Mutating an antibody Fv against cyanobacterial XisI

Target, the XisI protein from Cyanobacteriota: MEIEKYRKLIKTIVEKQGDCDSDDCEVETQIAFDVERDRYLMFHVGWRGEKRVFGCVIHLEIREGKIWIQRDGTEIGIANELIAAGVPKSDIVLGYRSPYMRKFTELAVR

Starting antibody: VH: QVQLQQSGPRLVRPSQTLSLTCAISGDKVSRRLTFWSWIRQSPSRGLEWLGRTLADIDGFNDYAVSVKSRITVNPDTSRNQFTLQLNSVTPEDTALYYCARQSSRSYLLALDYWGQGTLVTVSS VL: QSALTQPASVSGSPGQSITISCTGTSSDVGYLDYVSWYQQHPDKAPKVLLYDVSKRPSGVSSRFSGSKSGNTASLTISGLQAEDQADYHCSSFLPNGIWVFGGGTKLTVL

Co-folded model of the target and the binder:
């Protein structure tokens, strides 16, 4: 459970989600990493014709040695990628779930 | 379409280093969040996972406790391959060695493609 | 990490169903839902049959099914056929990125 290993892993996971598919290259992917505060963010920003495309797709944090998933707009699931990379379930918190609902996830409550 | 082709010596003397190579076609060793593993098989111990590497993060390796002090797994993106080095071998390291891919997709945790195997004998 | 216990051999007649067990501990099979099964014919590399306890990759017959209860995972082969004669290996994926294997089971089709 090494925090620098988690930082590297989180950055790679976020960057993978930012890779452009041929069908979706019209909208910019903006990634913002604040390593000092351990905030890792990805946004979609742009336009499709006259329609505004703007939103946070991914928001990850490290808090007290654990990875908090505050926003996961992916269908694949960031928690599963973390587990496959060797992160124990006890170090993963679904921050977008209420504390009560986290009890049913088999992941960390806090 | 993904194929793993192994190469390396079949005979290694005790105390030397065992070195094997796994060449990849139909995929890239540097594919993001894809792990590449070495496994060996012997009659006395069955299948034994040795270690894995993740090529897109420097120094991101995991090794079995039993070999951690002697093993190195290195990706080589320019040749699209990865290697095993096992130092200070003994006759107990005699085995059939496999390389394998660990799928990077969510919800699939398996060794989904395997090399053909290389029988390595450690003896005088 | 802990060795997973499989029977050394099992046998069955064509058309029967057989079950191969894979017993671990609360720290491996009982802790994670990431159990996989591999079929290995003589002089061939292992081939994945099941992942995540019970899921089949594309191209694997529905005669192969899996389950888990407590610290024991099971592979069931229904409608046994001569080509099912092979070695079968279970494996568990652990936190910290480690894989552990069972000792293997030789299936003989009578």
């Amino acid at each position: 459970m090494e925090i620098e290993k988690y930082r590297k892993l989180i950055k790679t996971i976020v960057e993978k989600q930012g890779d452009c598919d041929s069908d979706d290259c019209e909208v910019e992917t903006q990634i913002a990493f604040d390593v000092e505060r351990d905030r890792y963010l990805m946004f979609h920003v742009g336009w499709r014709g006259e329609k505004r495309v703007f939103g946070c797709v991914i928001h990850l944090e490290i808090r007290e040695g654990k990875i908090w998933i505050q926003r996961d707009g992916t269908e694949i699931g960031i928690a599963n990628e973390l587990i496959a990379a060797g992160v124990p379930k006890s170090d993963i918190v679904l921050g977008y779930r209420s504390p009560y609902m986290r009890k049913f996830t088999e992941l960390a409550v806090r | 379409q993904v194929q793993l082709q192994q190469s390396g010596p079949r005979l290694v003397r005790p105390s030397q280093t065992l070195s094997l190579t796994c060449a990849i076609s139909g995929d890239k060793v540097s594919r993001r969040l894809t792990f590449w593993s070495w496994i060996r098989q012997s009659p006395s111990r069955g299948l034994e996972w040795l270690g894995r590497t993740l090529a897109d993060i420097d120094g991101f390796n995991d090794y079995a406790v039993s070999v951690k002090s002697r093993i190195t797994v290195n990706p080589d993106t320019s040749r699209n391959q990865f290697t095993l080095q096992l130092n200070s071998v003994t006759p107990e390291d005699t085995a059939l060695y496999y390389c394998a891919r660990q799928s990077s997709r969510s919800y699939l945790l398996a060794l989904d493609y395997w090399g053909q195997g290389t029988l390595v004998t450690v003896s005088s | 990490q802990s060795a997973l216990t499989q029977p050394a051999s099992v046998s069955g007649s064509p058309g029967q169903s057989i079950t191969i067990s894979c017993t671990g501990t609360s720290s491996d099979v009982g802790y994670l839902d990431y159990v996989s099964w591999y079929q290995q014919h003589p002089d061939k590399a292992p081939k994945v049959l099941l992942y995540d306890v019970s899921k089949r990759p594309s191209g694997v017959s529905s005669r192969f099914s899996g389950s888990k209860s407590g610290n024991t995972a099971s592979l069931t082969i229904s409608g046994l056929q001569a080509e099912d004669q092979a070695d079968y290996h279970c494996s568990s994926f652990l936190p910290n990125g480690i894989w552990v294997f069972g000792g293997g089971t030789k299936l003989t089709v009578l």

The site combines two helical stretches of XisI, K5 to Q17 and N80 to A85, with loop residues including D19, I76, G86, P88 and K89. HC and LC mark the antibody's heavy and light chains, each numbered sequentially, and unmarked residues are the target's. All structures and outcomes here are computed, and none comes from an experiment. Each mutant is made from the template, the best design so far.

Q: The starting antibody has no reliably modelled pose. What does LC N96->G in CDR-L3 do?

A: The predicted effect is positive, and this mutant becomes the template. LC G96 forms a backbone-to-backbone hydrogen bond with G86. Glycine may allow a loop shape that brings the main chains together, though there is no earlier pose for comparison.

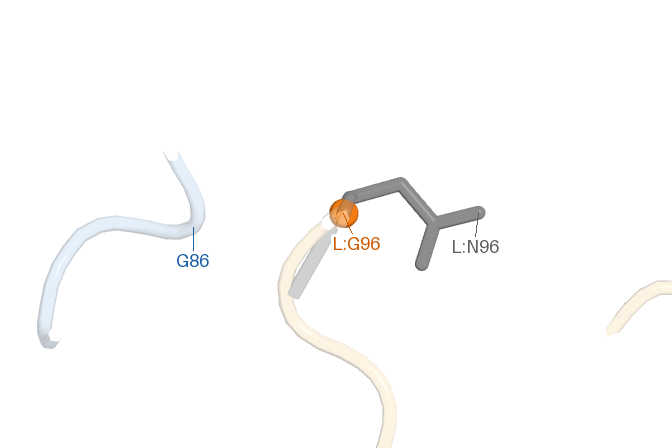
LC N96->G beside G86, with the old side chain gray, the new residue orange and the target blue. Only one of the repeated predictions is pictured each time, with dashes for its possible hydrogen bonds; only those that persist from model to model count as bonds in the text.

Q: What follows from pairing HC I57->E in CDR-H2 with LC G96->S?

A: There is a large predicted loss, so the template stays. HC I57 lies against K8, L9 and T12, and LC G96 bonds to G86, whereas the mutant cannot be placed with confidence. Losing nonpolar packing, glycine's flexibility or both could be responsible.

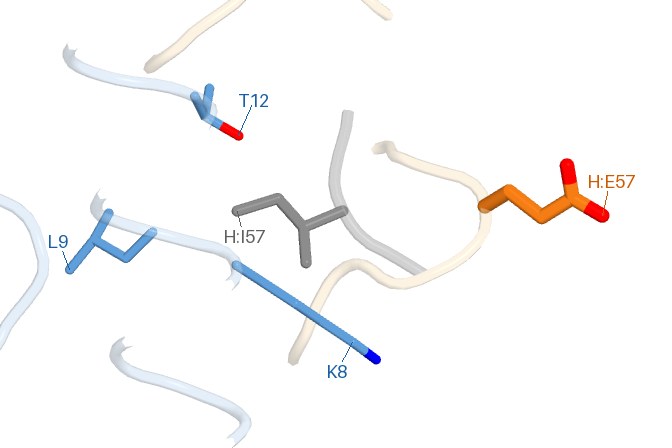
HC I57->E near K8, L9 and T12, with the mutant laid onto the template's pose.

Q: How does LC G97->T fare?

A: It is computed to be about neutral and is not kept. The glycine grazes G86, while threonine has no lasting contact. Changes elsewhere may cancel: the LC G96 bond and a salt bridge from HC D62 to K5 go, while gains include a hydrogen bond from LC Y34 to N80.

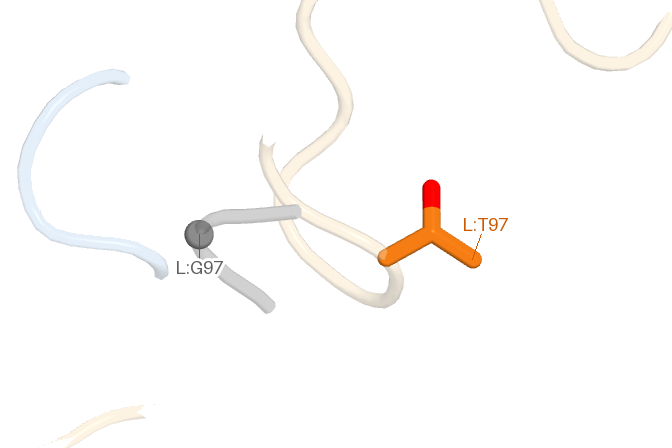
LC G97->T, with the template laid onto the new pose and no target residue close enough to draw.

Q: What about HC S106->F in CDR-H3?

A: The modelled interface improves greatly, giving a new template. Serine only brushes I76 and phenylalanine makes no stable contact, so direct packing does not explain the result. The effect may be indirect, since HC R32 gains hydrogen bonds to the I13 and K16 backbones, and HC D56 settles against T12.

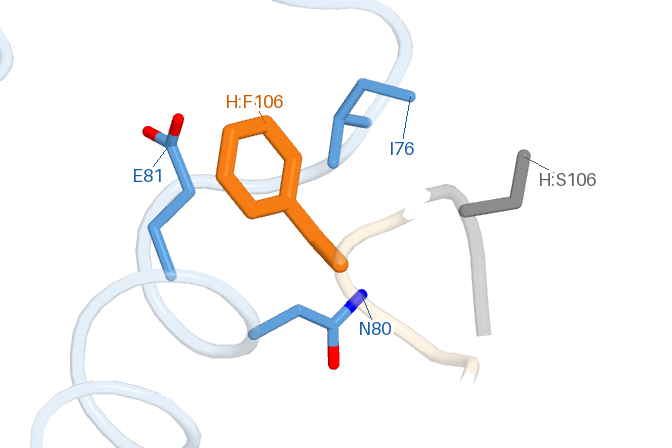
HC S106->F near I76, N80 and E81, with the earlier antibody laid onto the new pose.

Q: Does lengthening an acid in CDR-L1, LC D33->E, matter?

A: It brings a predicted gain and is carried forward. Both acids sit near the like-charged E106, but glutamate also rests against K89 and forms a salt bridge with it. The extra methylene probably supplies the reach.

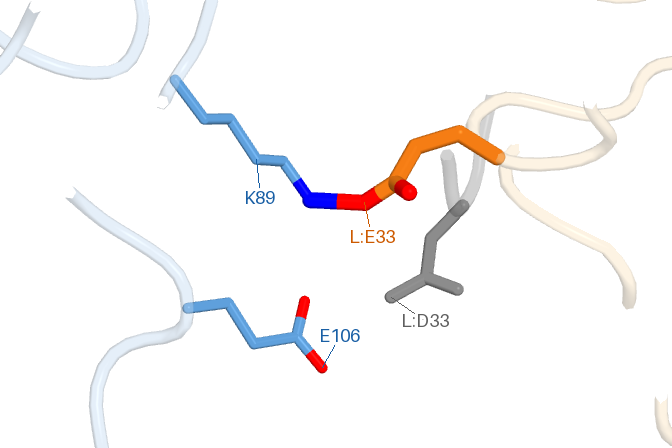
LC D33->E with K89 and E106.

Q: What happens with HC V29->S in CDR-H1 plus HC A55->P in CDR-H2?

A: The pair is computed to be favorable, and both enter the template. Neither position holds a target contact before or after. However, HC R32 lets go of I13 and K16, while the HC S30 backbone bonds to K16 and HC R31 hydrogen-bonds with Q17. CDR-H1 seems to reseat, though neither mutation can be credited alone.

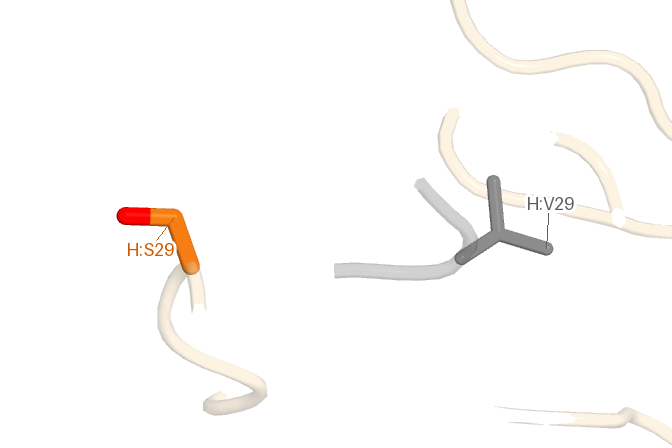
HC V29->S, with the earlier antibody laid onto the new pose and no target residue within drawing range.

Q: What is the effect of HC D56->Y?

A: The modelled interface deteriorates, and aspartate stays. It sits against T12 and forms a salt bridge with K16, whereas tyrosine only skims both. A bulky neutral ring apparently cannot replace that charge pair.

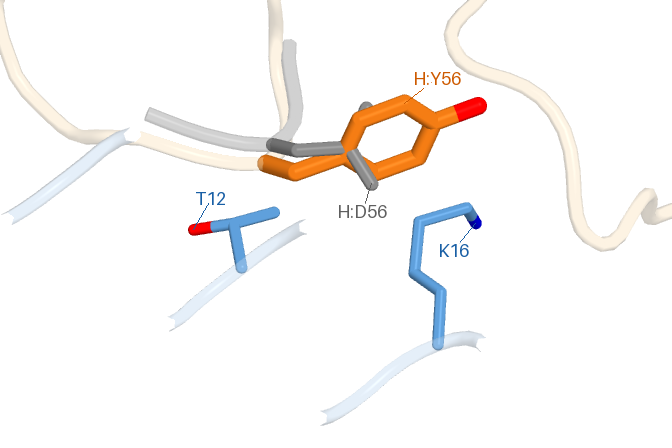
HC D56->Y with T12 and K16.

Q: How do HC S30->F and HC S104->D perform together?

A: Their predicted effect is negative, and neither is kept. The backbone bond from HC position 30 to K16 survives. HC S104, however, trades its hydrogen bond to E81 for a like charge beside it, and HC R32 loses its bond to I76 and its packing against E81. Repulsion is a plausible cause, but the mutations are not tested separately.

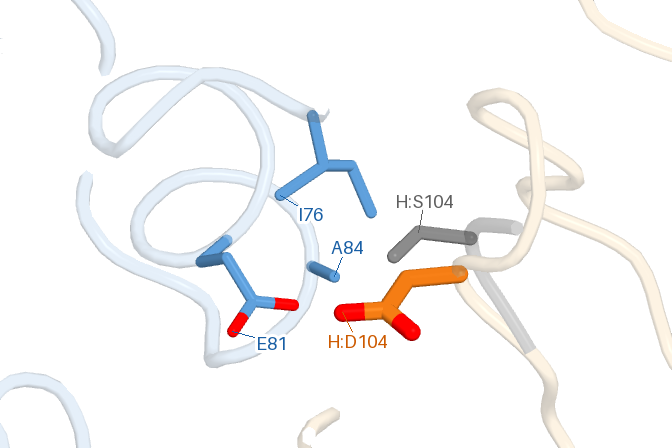
HC S104->D with I76, E81 and A84.

Q: What does HC F60->K do in CDR-H2?

A: It is computed to be unfavorable and is dropped. Phenylalanine nestles against K5 and A85, while lysine instead hydrogen-bonds to the A85 backbone. That bond seems a poor exchange for the ring's packing.

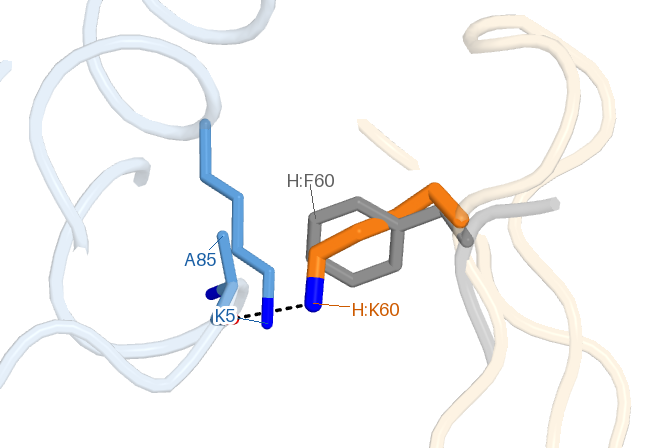
HC F60->K with K5 and A85.

Q: What comes of LC P95->S?

A: The prediction hardly moves, and the template keeps proline. Both residues lie against P88, suggesting that this contact does not need the proline ring.

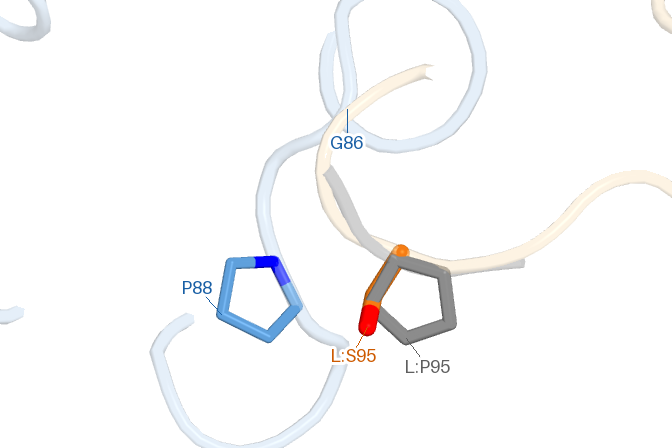
LC P95->S with G86 and P88.

Q: And an exchange of isomers in CDR-H3, HC L109->I?

A: The predicted effect is roughly neutral, so leucine remains. It touches I83 and A84, while isoleucine reaches only A84. HC L108 also leaves N80, and HC R52 replaces HC F60 in packing against A85, which may partly compensate.

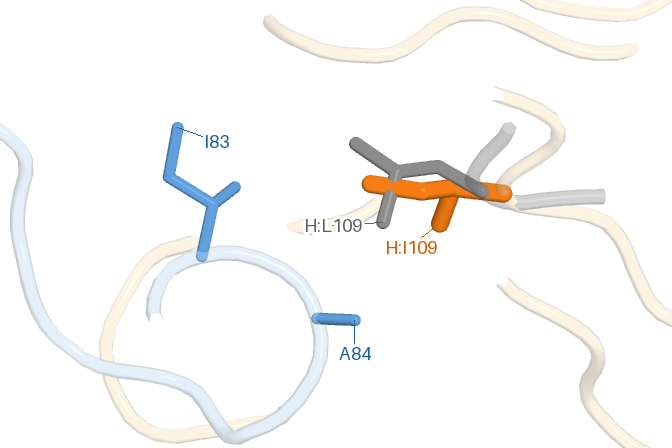
HC L109->I with I83 and A84.

Q: Where does HC R31->F lead?

A: It leads to a predicted loss and is set aside. HC R31 hydrogen-bonds to the Q17 and D19 backbones and leans on D19, while phenylalanine merely grazes I76. Neighboring HC S30 and HC R32 lose hydrogen bonds too, so arginine's donor groups may anchor the whole loop.

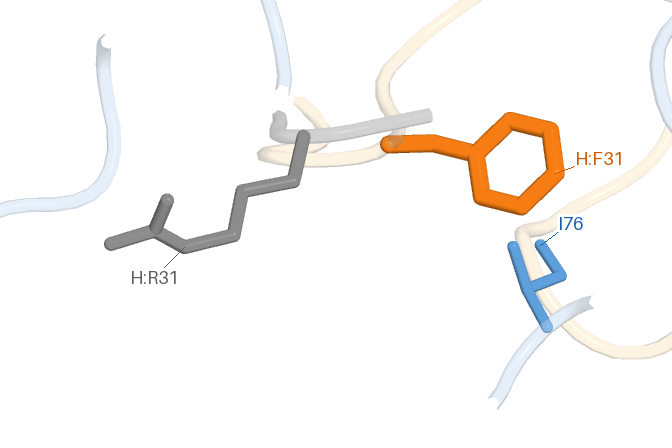
HC R31->F near I76, with the template laid onto the new pose.

Q: How does the next position respond to HC R32->I?

A: The modelled interface holds about level, and the template is unchanged. Isoleucine gives up arginine's salt bridge with E81 and its hydrogen bond to the I76 backbone, yet still presses against both residues. Packing may matter more than charge here.

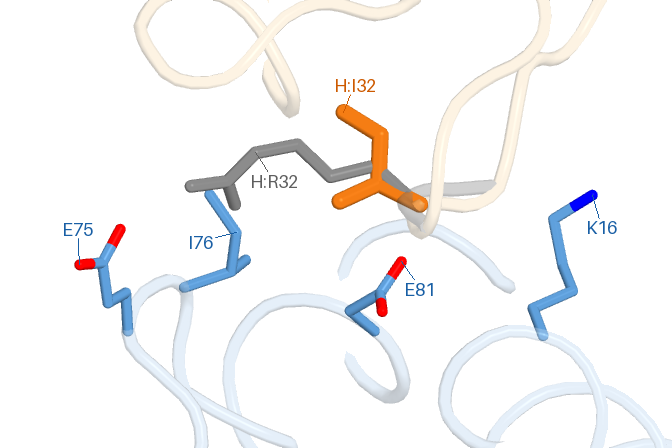
HC R32->I with K16, E75, I76 and E81.

Q: What results from HC F60->E?

A: The predicted effect is negative, so phenylalanine is retained. Glutamate forms a salt bridge with K5 but forfeits the packing against K5 and A85, while HC L33 slips off K16 and HC L108 off N80. With either charge unfavorable, this position appears to prefer a nonpolar surface.

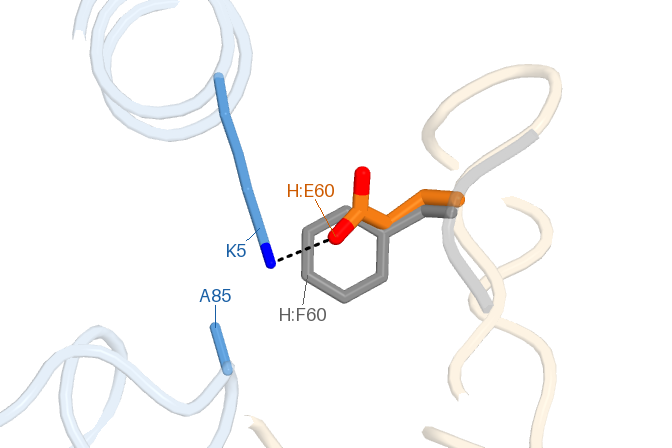
HC F60->E with K5 and A85.

The best design carries LC N96->G, LC D33->E, HC S106->F, HC V29->S and HC A55->P. It shows a large predicted gain over the start and has a confidently modelled interface.

Its sequence: VH: QVQLQQSGPRLVRPSQTLSLTCAISGDKSSRRLTFWSWIRQSPSRGLEWLGRTLPDIDGFNDYAVSVKSRITVNPDTSRNQFTLQLNSVTPEDTALYYCARQSSRFYLLALDYWGQGTLVTVSS VL: QSALTQPASVSGSPGQSITISCTGTSSDVGYLEYVSWYQQHPDKAPKVLLYDVSKRPSGVSSRFSGSKSGNTASLTISGLQAEDQADYHCSSFLPGGIWVFGGGTKLTVL

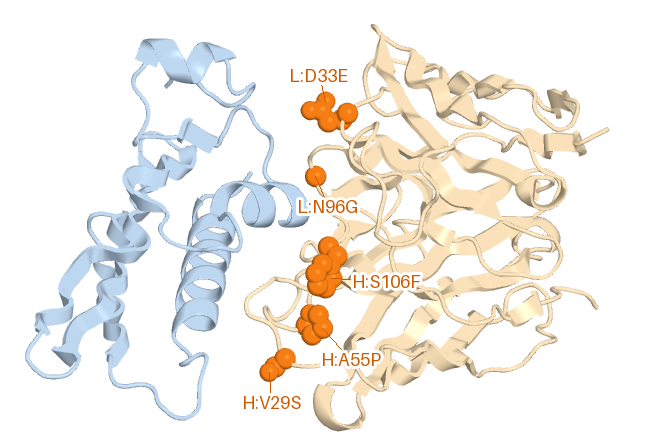
The final complex, with XisI pale blue, the antibody pale orange and side chains that differ from the start as orange spheres.

Against XisI, the predictions favor nonpolar cover for the helices: HC I57 against K8, L9 and T12, HC L33 against I13 and K16, HC F60 against K5 and A85, and HC F35, HC L109 and LC F93 around A84. Alongside these they favor matched polar groups, with HC D56 for K16, the longer acid LC E33 for K89, HC R31 for the Q17 and D19 backbones, and probably a neutral donor at HC S104 for E81. Glycine suits LC position 96, where the backbones meet. HC F106 and the HC S29 and HC P55 pair are favored too, perhaps for shaping loops.

The predictions tolerate LC S95, HC I32 and HC I109, each of which keeps some packing. They disfavor either charge at HC position 60 and aromatic replacements for HC R31 or HC D56. Acids at HC positions 57 and 104 also look risky, though that evidence comes only from double mutants.